Engineer: The target is Cmr5, a CRISPR type III-B/RAMP module-associated protein from Chloroflexota, and the site lies on its helices. The binder is a nanobody, numbered sequentially rather than by an antibody scheme.

Target sequence: MNPEQNLDYLAAKHAQKTVEAGLDENLITKTLGVLQENGVYACFLYLMANNSSTAVDQILDMLKEKAFGFNPPPRTDTDATDTDALEFATYITADLQRLLLAKECLEQMLIYARYGAKAADKQ

Starting nanobody: QVQLVESGGGLVQPRGSLRLSCAASGFTSSIIAMSWYRQAPGKEREMVSTIILKKGKINYSDSVKGRFTISRDNAKNTVYLHMNSLKPEDTAVYYCNAAAKGEFPWGQGTQVTVSS

Computed backbone of the complex, before any changes:
Amino acid sequence: MNPEQNLDYLAAKHAQKTVEAGLDENLITKTLGVLQENGVYACFLYLMANNSSTAVDQILDMLKEKAFGFNPPPRTDTDATDTDALEFATYITADLQRLLLAKECLEQMLIYARYGAKAADKQ
Amino acid sequence: QVQLVESGGGLVQPRGSLRLSCAASGFTSSIIAMSWYRQAPGKEREMVSTIILKKGKINYSDSVKGRFTISRDNAKNTVYLHMNSLKPEDTAVYYCNAAAKGEFPWGQGTQVTVSS
């Protein structure tokens, strides 16, 4: 298996980048809760409401990796980052296979990021 | 905290119309977006429509695009879902949600039934 096609590897890679960007453990924990209880679309909305564009960008970077094979429609407003995230989330949640794959990988990413944030706090 | 109360659900015939309302109260200044979701028995809750309050940007799921319209009144604390050309597949409990700072509240839900 190509490492870039290993969803566990991608989750860990982007989790590390999220922790390096300074996302704190509390926000990660609450975001994981929203994902688990309310789904992928809700997860994006929650991060946007908490001014966490870095986390939104890192999640988008992960889910746009070739390994997912996603082919989202063109953006309708190229100047609006939150519009891109919600349009992408709509695309993901419109198909059960895309939704299940995205949710699984995103959940693993947040679990790894929480662990990484805990380790960073101890230093 | 933010409180949400939905109303306007009911029984409607196919190709009919219905308007749902969601009134927000409490710390409403923290709300950045309001959404409608729906959940049919045995299915996951799915997004129907979102409005980003500050920018007025609206997003719809593909299954309702062109048939449903989300809007808000001048008070900016109430959103509506105008549902037209209703199909039996639209039968679900409809939930209002707010994306707010530090919280993600839900309303109690309102039943919409489209009889075949």
């Amino acid at each position: 298996m190509n490492p870039e096609q290993n969803l566990d590897y991608l989750a860990a890679k982007h989790a590390q980048k999220t922790v390096e960007a300074g996302l704190d453990e509390n926000l990660i924990t609450k975001t994981l809760g929203v994902l688990q209880e309310n789904g992928v679309y809700a997860c994006f909305l929650y991060l946007m409401a908490n001014n966490s564009s870095t986390a939104v960008d890192q999640i988008l970077d992960m889910l746009k990796e070739k390994a997912f094979g996603f082919n989202p429609p063109p953006r309708t407003d190229t100047d609006a980052t939150d519009t891109d995230a919600l349009e992408f989330a709509t695309y993901i949640t419109a198909d059960l296979q895309r939704l299940l794959l995205a949710k699984e990988c995103l959940e693993q990413m947040l679990i790894y990021a929480r662990y990484g944030a805990k380790a960073a706090d101890k230093q | 905290q933010v409180q949400l109360v939905e109303s306007g659900g009911g029984l409607v015939q196919p190709r009919g119309s219905l308007r749902l309302s969601c009134a927000a109260s409490g710390f409403t200044s923290s709300i950045i977006a309001m959404s409608w979701y729906r959940q049919a028995p045995g299915k996951e809750r799915e997004m129907v429509s979102t409005i980003i309050l500050k920018k007025g940007k609206i997003n719809y799921s593909d299954s309702v695009k062109g048939r449903f319209t989300i809007s808000r009144d001048n008070a900016k604390n109430t959103v509506y879902l105008h549902m037209n050309s209703l199909k039996p597949e639209d039968t679900a409990v409809y939930y209002c949600n707010a994306a707010a700072k530090g919280e993600f509240p839900w309303g109690q839900g309102t039943q919409v039934t489209v009889s075949s």

Analyst: All structures and binding outcomes here are computed predictions, not measurements. At the start, the binder's Met47, Thr50 and Asn59 gather around target Tyr41. CDR1 touches target Met48 and Ala49, CDR2 reaches Asp82, Thr83 and Leu86, and CDR3 meets residues from Val34 to Asn50.

Engineer: What happens with methionine in place of Glu103 and tyrosine in place of Phe104, both in CDR3?

Analyst: Predicted affinity falls sharply. Phe104 lies against target Val34, Asn38, Ala42, Leu45 and Tyr46, while Glu103 only grazes Tyr46. The variant has no reliable pose. An added hydroxyl may suit that largely nonpolar patch poorly, though either substitution could be responsible.

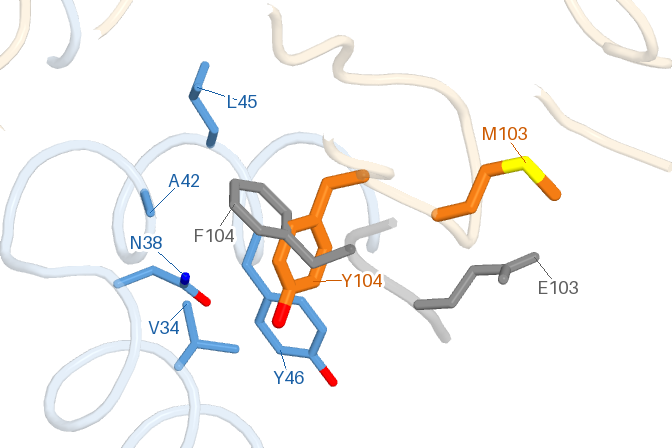
Tyrosine in place of Phe104 and methionine in place of Glu103 near target Val34, Asn38 and Tyr46, with old side chains gray, new ones orange and target residues blue. Dashes in these pictures mark polar contacts in a single prediction; only those that persist from model to model count as bonds in the text.

Engineer: And proline in place of Ala99, in CDR3?

Analyst: That variant is predicted to bind more weakly than the start. Ala99 rests on target Leu45, and with proline the binder's placement becomes uncertain. Proline restricts the backbone, which may distort the base of the loop.

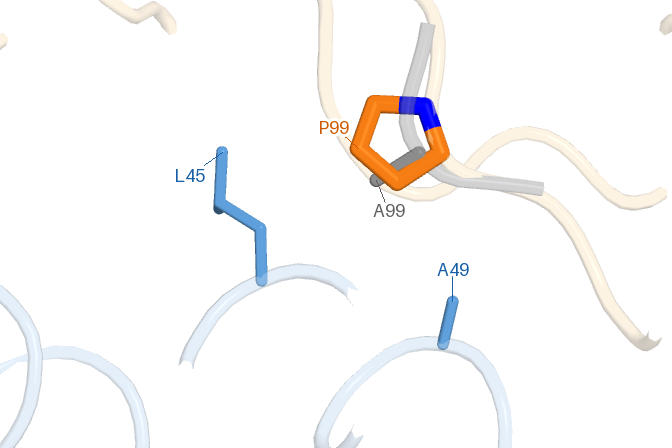
Proline in place of Ala99, beside target Leu45 and Ala49.

Engineer: What about serine in place of Gly102 with histidine in place of Phe104?

Analyst: Predicted affinity decreases greatly. The backbone of Gly102 hydrogen-bonds to target Asn50, and the variant gives no dependable pose for comparison. Histidine is smaller and more polar than phenylalanine, so it plausibly covers the nonpolar patch less well.

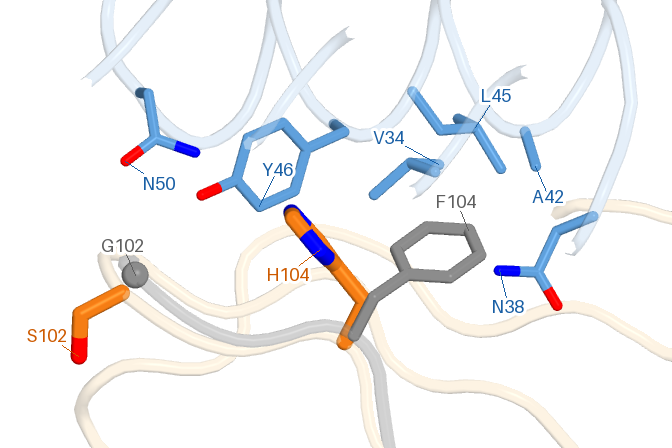
Histidine in place of Phe104 and serine in place of Gly102, overlaid on the earlier design's pose near target Val34, Tyr46 and Asn50.

Engineer: In CDR2, how does arginine in place of Lys57 fare?

Analyst: Predicted affinity is about the same, so the start remains the current lead. Lysine leans on target Thr83, whereas arginine hydrogen-bonds to it and forms a salt bridge with Asp77. Such polar contacts may gain little when they compete with water.

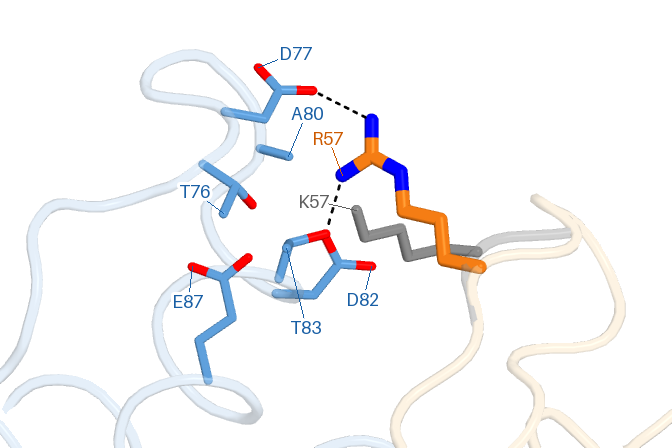
Arginine in place of Lys57, near target Asp77 and Thr83.

Engineer: Take arginine in place of Ile32, in CDR1, with tyrosine in place of Lys57.

Analyst: Predicted affinity rises, and this becomes the current lead. Ile32 touches target Met48 and Ala49; arginine keeps Ala49 and hydrogen-bonds to Asn51. The tyrosine ring covers target Leu86 as well as Thr83, and binder Ala100 gains a backbone hydrogen bond to target Asn50. Neither substitution can be credited alone.

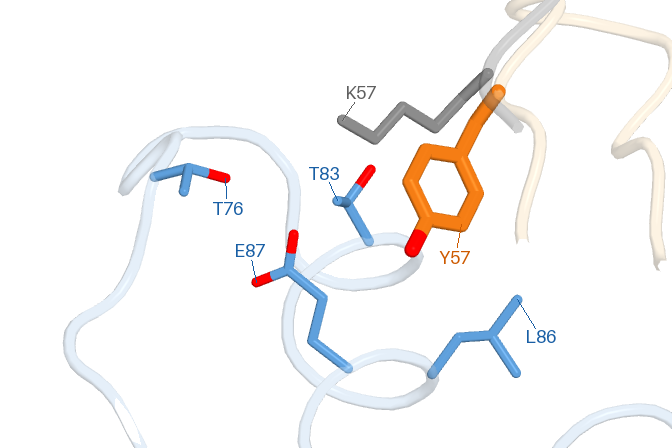
Tyrosine in place of Lys57, near target Thr83 and Leu86.

Engineer: This round has threonine in place of Tyr57, histidine in place of Lys101 and tryptophan in place of Phe104. What follows?

Analyst: It is predicted to bind more weakly than the current lead. Threonine loses target Leu86 and only brushes Thr83, while position 101 stays marginal. Tryptophan covers much the same patch as phenylalanine and hydrogen-bonds to target Asn38, but binder Trp106 loses its own bond to Asn38, and Ala100 its bond to target Asn50. The larger ring may displace its neighbours.

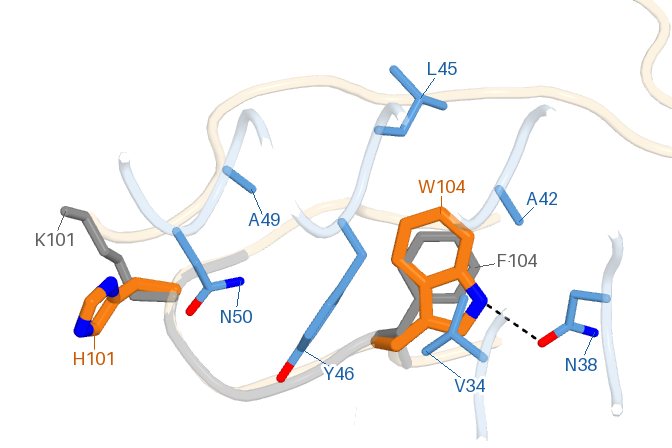
Tryptophan in place of Phe104 and histidine in place of Lys101, near target Asn38, Tyr46 and Asn50.

Engineer: How about asparagine in place of Thr50 and threonine in place of Tyr57, both in CDR2?

Analyst: Predicted affinity falls steeply. Binder Thr50 hydrogen-bonds to target Tyr41 and sits against both it and Leu45. The variant cannot be placed with confidence, but asparagine lacks threonine's methyl group and may fail at that double role. Losing the Tyr57 ring could also contribute.

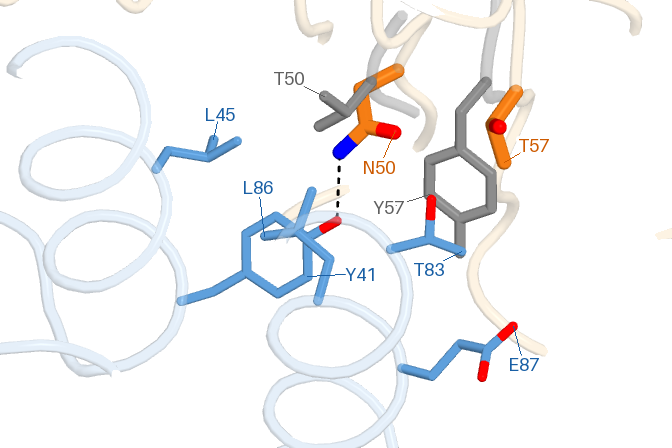
Asparagine in place of Thr50 and threonine in place of Tyr57, near target Tyr41, Leu45 and Leu86.

Engineer: And isoleucine in place of Ala33, in CDR1, with aspartate in place of Gly102?

Analyst: This pair is predicted to bind more tightly, and both are carried forward. Alanine hardly reaches target Leu45, while isoleucine presses on Leu45 and Met48. Asp102 keeps the backbone bond to target Asn50, and binder Ile52 gains contact with target Asp82. Better nonpolar filling at 33 is a plausible cause, though this round doesn't isolate it.

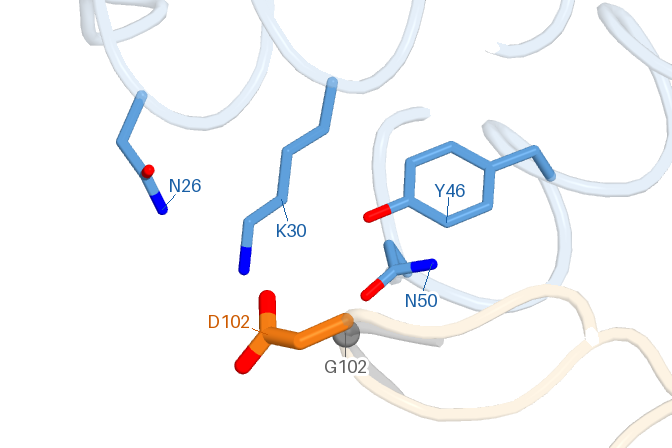
Aspartate in place of Gly102, near target Lys30, Tyr46 and Asn50.

Engineer: What does threonine in place of Ile58 do in CDR2?

Analyst: Predicted affinity increases, so Thr58 joins the current lead. Neither residue makes lasting contact with the target, and binder Phe104 loses its contact with target Leu45. The contacts don't explain this gain.

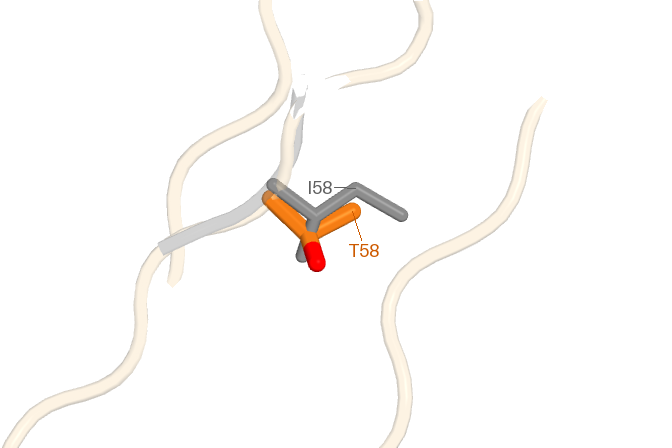
Threonine in place of Ile58, with no target residue close enough to draw.

Engineer: Consider threonine in place of Ile52, in CDR2, and aspartate in place of Ala100, in CDR3.

Analyst: There is a large fall in predicted affinity. Ile52 lies against target Asp82 and Leu86, and Ala100 bonds through its backbone to target Asn50. No trustworthy pose emerges for the variant. Both substitutions add polarity, which may be costly to bury.

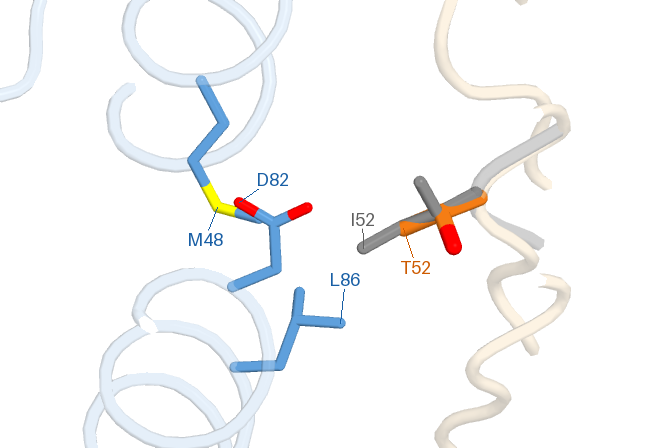
Threonine in place of Ile52, near target Met48, Asp82 and Leu86.

Engineer: What if aspartate in place of Ala100 comes with asparagine in place of Asp102?

Analyst: That is predicted to bind far more weakly. Both positions lose their backbone bonds to target Asn50. Binder Lys101 picks one up, Asn102 makes one to target Lys30, and Phe104 regains target Leu45, apparently without compensating. Asp100 appears in both this round and the previous one, which makes it a suspect.

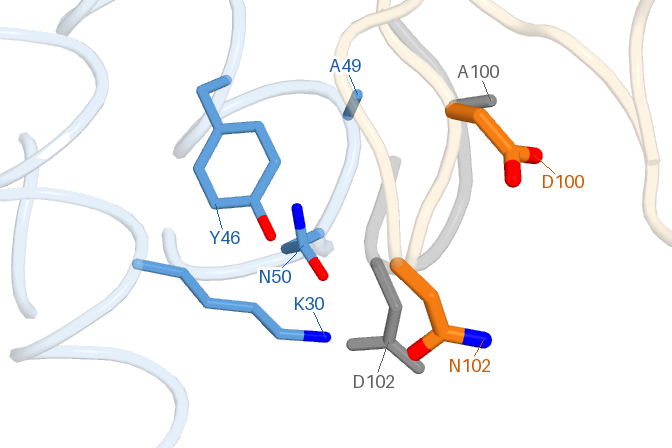
Asparagine in place of Asp102 and aspartate in place of Ala100, near target Lys30 and Asn50.

Engineer: And proline in place of Lys55, in CDR2, with lysine in place of Ala100?

Analyst: Predicted affinity decreases. Proline gives up the salt bridge from Lys55 to target Asp82 and makes no stable contact of its own. Lys100 keeps the backbone bond to target Asn50, so the lost charge pair is the more visible explanation, though not a proven one.

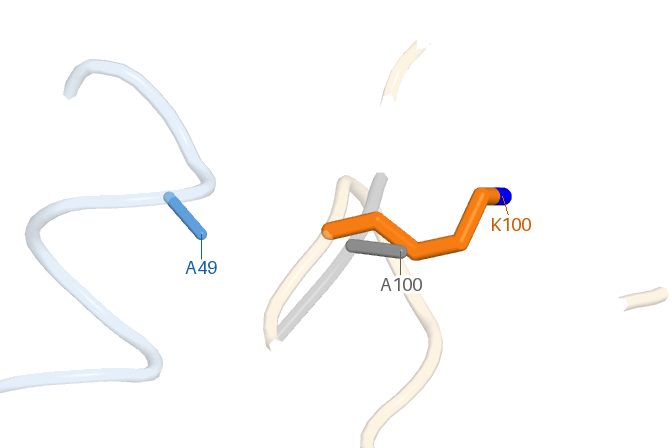
Lysine in place of Ala100, beside target Ala49.

Engineer: Within CDR3, what comes of threonine in place of Ala99 and aspartate in place of Glu103?

Analyst: Predicted affinity falls a long way. Threonine extends the contact from target Leu45 to Tyr46 and Ala49, while position 103 still only skims Tyr46. However, binder Ile33 shifts from target Met48 to Ala49, and Ala100 loses its bond to target Asn50. Extra bulk at 99 may wedge the loops out of position.

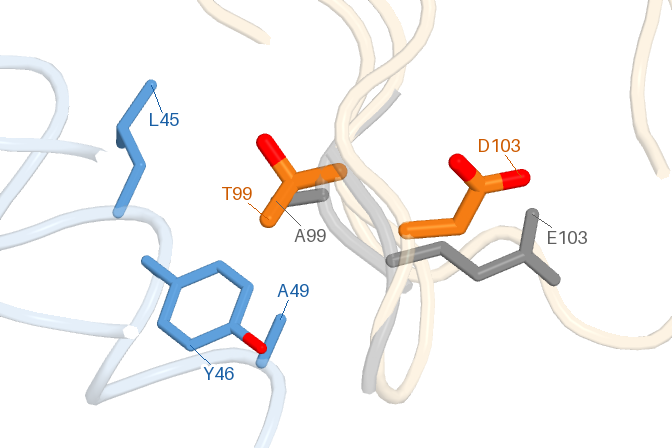
Threonine in place of Ala99 and aspartate in place of Glu103, near target Leu45, Tyr46 and Ala49.

Engineer: How does leucine in place of Ile33 compare?

Analyst: Predicted affinity is essentially unchanged, and Ile33 stays. Leucine trades target Leu45 for Ala49 and keeps Met48. Other contacts appear, including a hydrogen bond from binder Tyr57 to target Glu87, with no net benefit. Either aliphatic shape seems to fit.

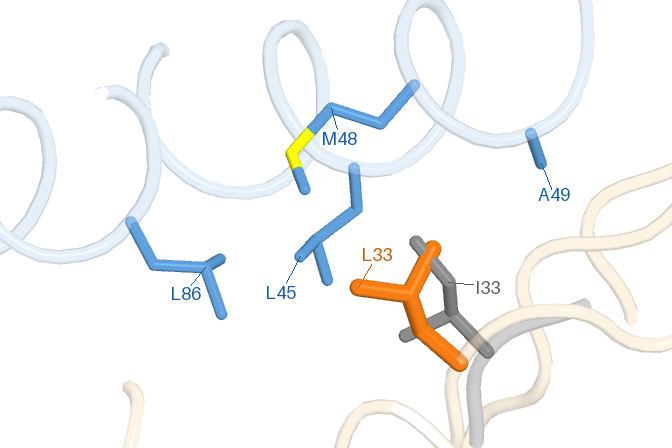
Leucine in place of Ile33, near target Leu45, Met48 and Ala49.

Engineer: What about leucine in place of Ile52, isoleucine in place of Tyr57 and glycine in place of Glu103?

Analyst: Predicted affinity rises, and all three enter the current lead. Position 52 moves from target Leu86 to Met48 while keeping Asp82. Binder Ile33 adds target Ala49, and Thr50 picks up target Leu45. Ile57 only brushes the surface around target Thr83 where tyrosine rested, and position 103 remains peripheral. A closer fit along the Leu45 helix may be the reason, but the credit cannot be divided.

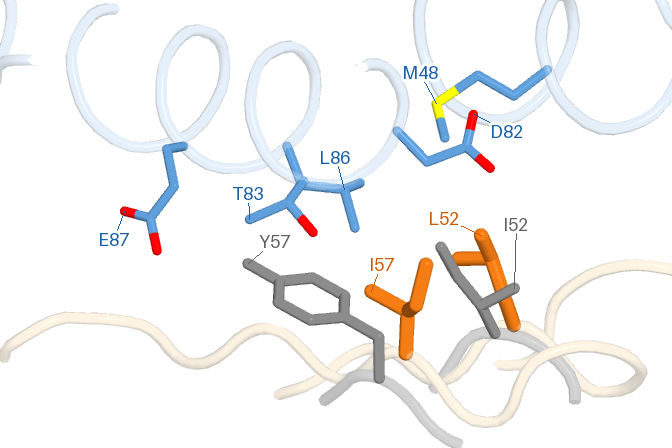
Leucine in place of Ile52 and isoleucine in place of Tyr57, near target Met48, Asp82 and Leu86.

Engineer: And tryptophan in place of Arg32 with serine in place of Ala100?

Analyst: The variant is predicted to bind much more weakly. Arg32 rests on target Ala49, and Ala100 bonds to neighbouring Asn50. With no convincing pose afterwards, it is unclear whether the bulky ring or the new hydroxyl matters more.

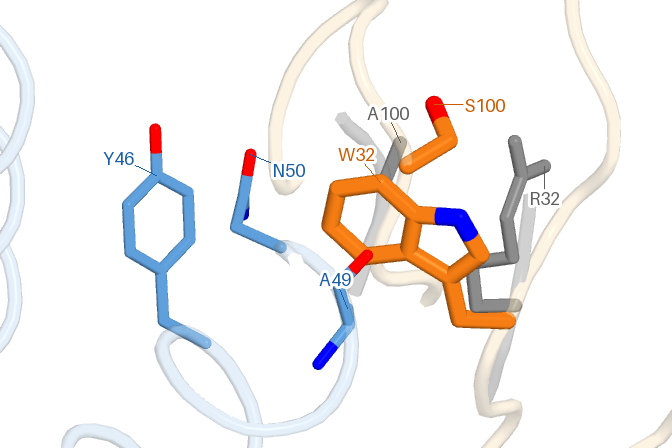
Tryptophan in place of Arg32 and serine in place of Ala100, overlaid on the earlier design's pose near target Ala49 and Asn50.

Engineer: In CDR1, take leucine in place of Arg32 and alanine in place of Ile33.

Analyst: Predicted affinity decreases sharply. Leucine touches target Met48 as well as Ala49, but alanine surrenders isoleucine's hold on both and scarcely reaches Leu45. The salt bridge from binder Lys55 to target Asp82 also disappears. This fits a need for nonpolar bulk at 33.

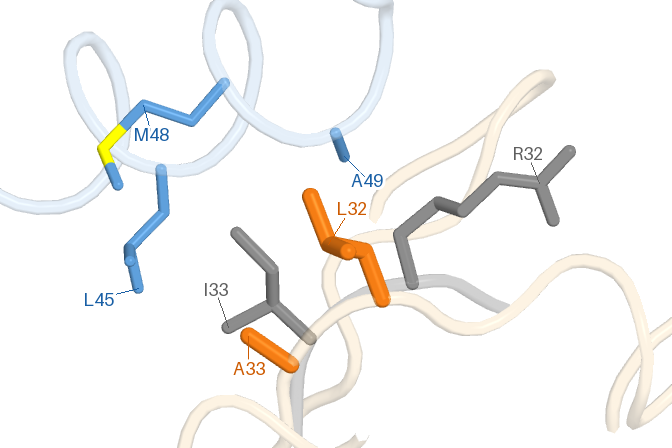
Alanine in place of Ile33 and leucine in place of Arg32, near target Leu45, Met48 and Ala49.

Engineer: What does tyrosine in place of Ile33 give?

Analyst: It is predicted to bind more weakly. Tyrosine keeps target Leu45, Met48 and Ala49 and hydrogen-bonds to Asp82. Yet binder Lys55 loses its salt bridge to that aspartate, and Leu52 loses target Met48, suggesting that the ring crowds CDR2.

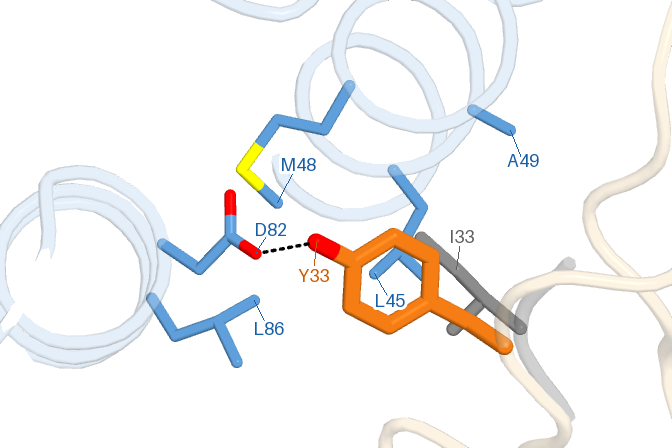
Tyrosine in place of Ile33, near target Leu45, Met48 and Asp82.

Engineer: And lysine in place of Arg32 with valine in place of Ile33?

Analyst: Predicted affinity falls. Lysine lies on target Ala49 as arginine does, but valine retains only Leu45, losing Met48 and Ala49. Binder Leu52 gains target Leu86. Valine is probably too short, although the lysine may share the blame.

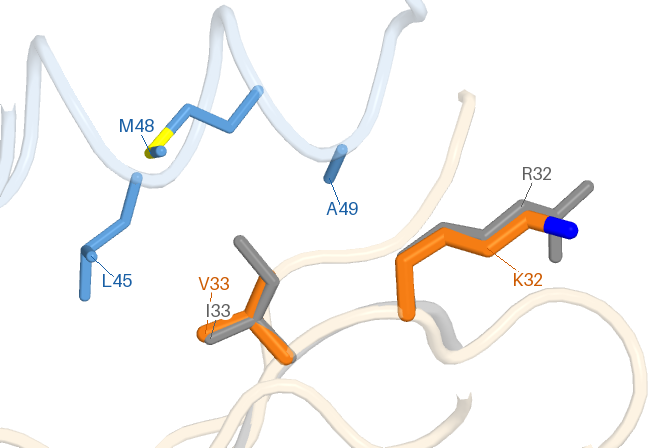
Valine in place of Ile33 and lysine in place of Arg32, near target Leu45, Met48 and Ala49.

Engineer: Which design is best overall?

Analyst: The current lead, which carries Arg32, Ile33, Leu52, Ile57, Thr58, Asp102 and Gly103. It is predicted to bind far more tightly than the start, and its interface is modelled with confidence.

Final sequence: QVQLVESGGGLVQPRGSLRLSCAASGFTSSIRIMSWYRQAPGKEREMVSTILLKKGITNYSDSVKGRFTISRDNAKNTVYLHMNSLKPEDTAVYYCNAAAKDGFPWGQGTQVTVSS

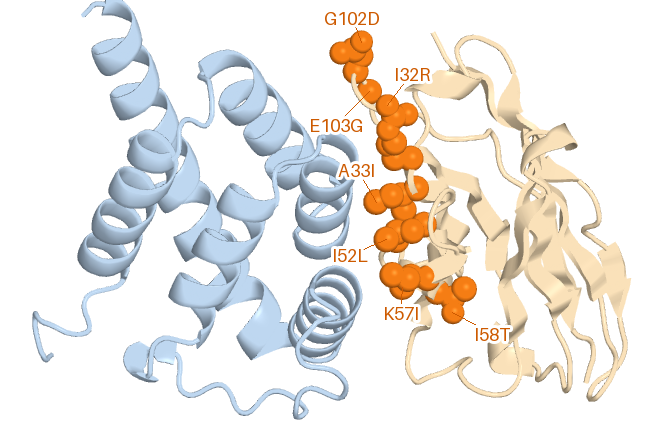
The whole final complex, with the target pale blue, the binder pale orange and side chains that differ from the start as orange spheres.

Engineer: So what does this target want from a binder?

Analyst: The predictions favor closely fitted nonpolar cover over target Leu45, Met48 and Ala49. On the binder, that means isoleucine or leucine at 33, leucine at 52 and a small alanine at 99, with Arg32 alongside. They also favor Phe104 on the patch around target Val34, Ala42 and Tyr46, and Thr58 for reasons the contacts don't reveal.

Polar links surround that core: binder Thr50 and Asn59 to target Tyr41, Lys55 to target Asp82, the Ala100 backbone to target Asn50, and Trp106 to target Asn38. Binder Met47, Asn59 and Trp106 are never varied, so their preferences are unknown.

The predictions disfavor proline at 99 and tyrosine at 33. Less certainly, because these come with other substitutions, they disfavor shrinking 33, putting threonine at 52 or 99, and replacing Thr50, Lys55, Ala100 or Phe104. Above all, they favor new contacts that leave the surrounding polar links intact.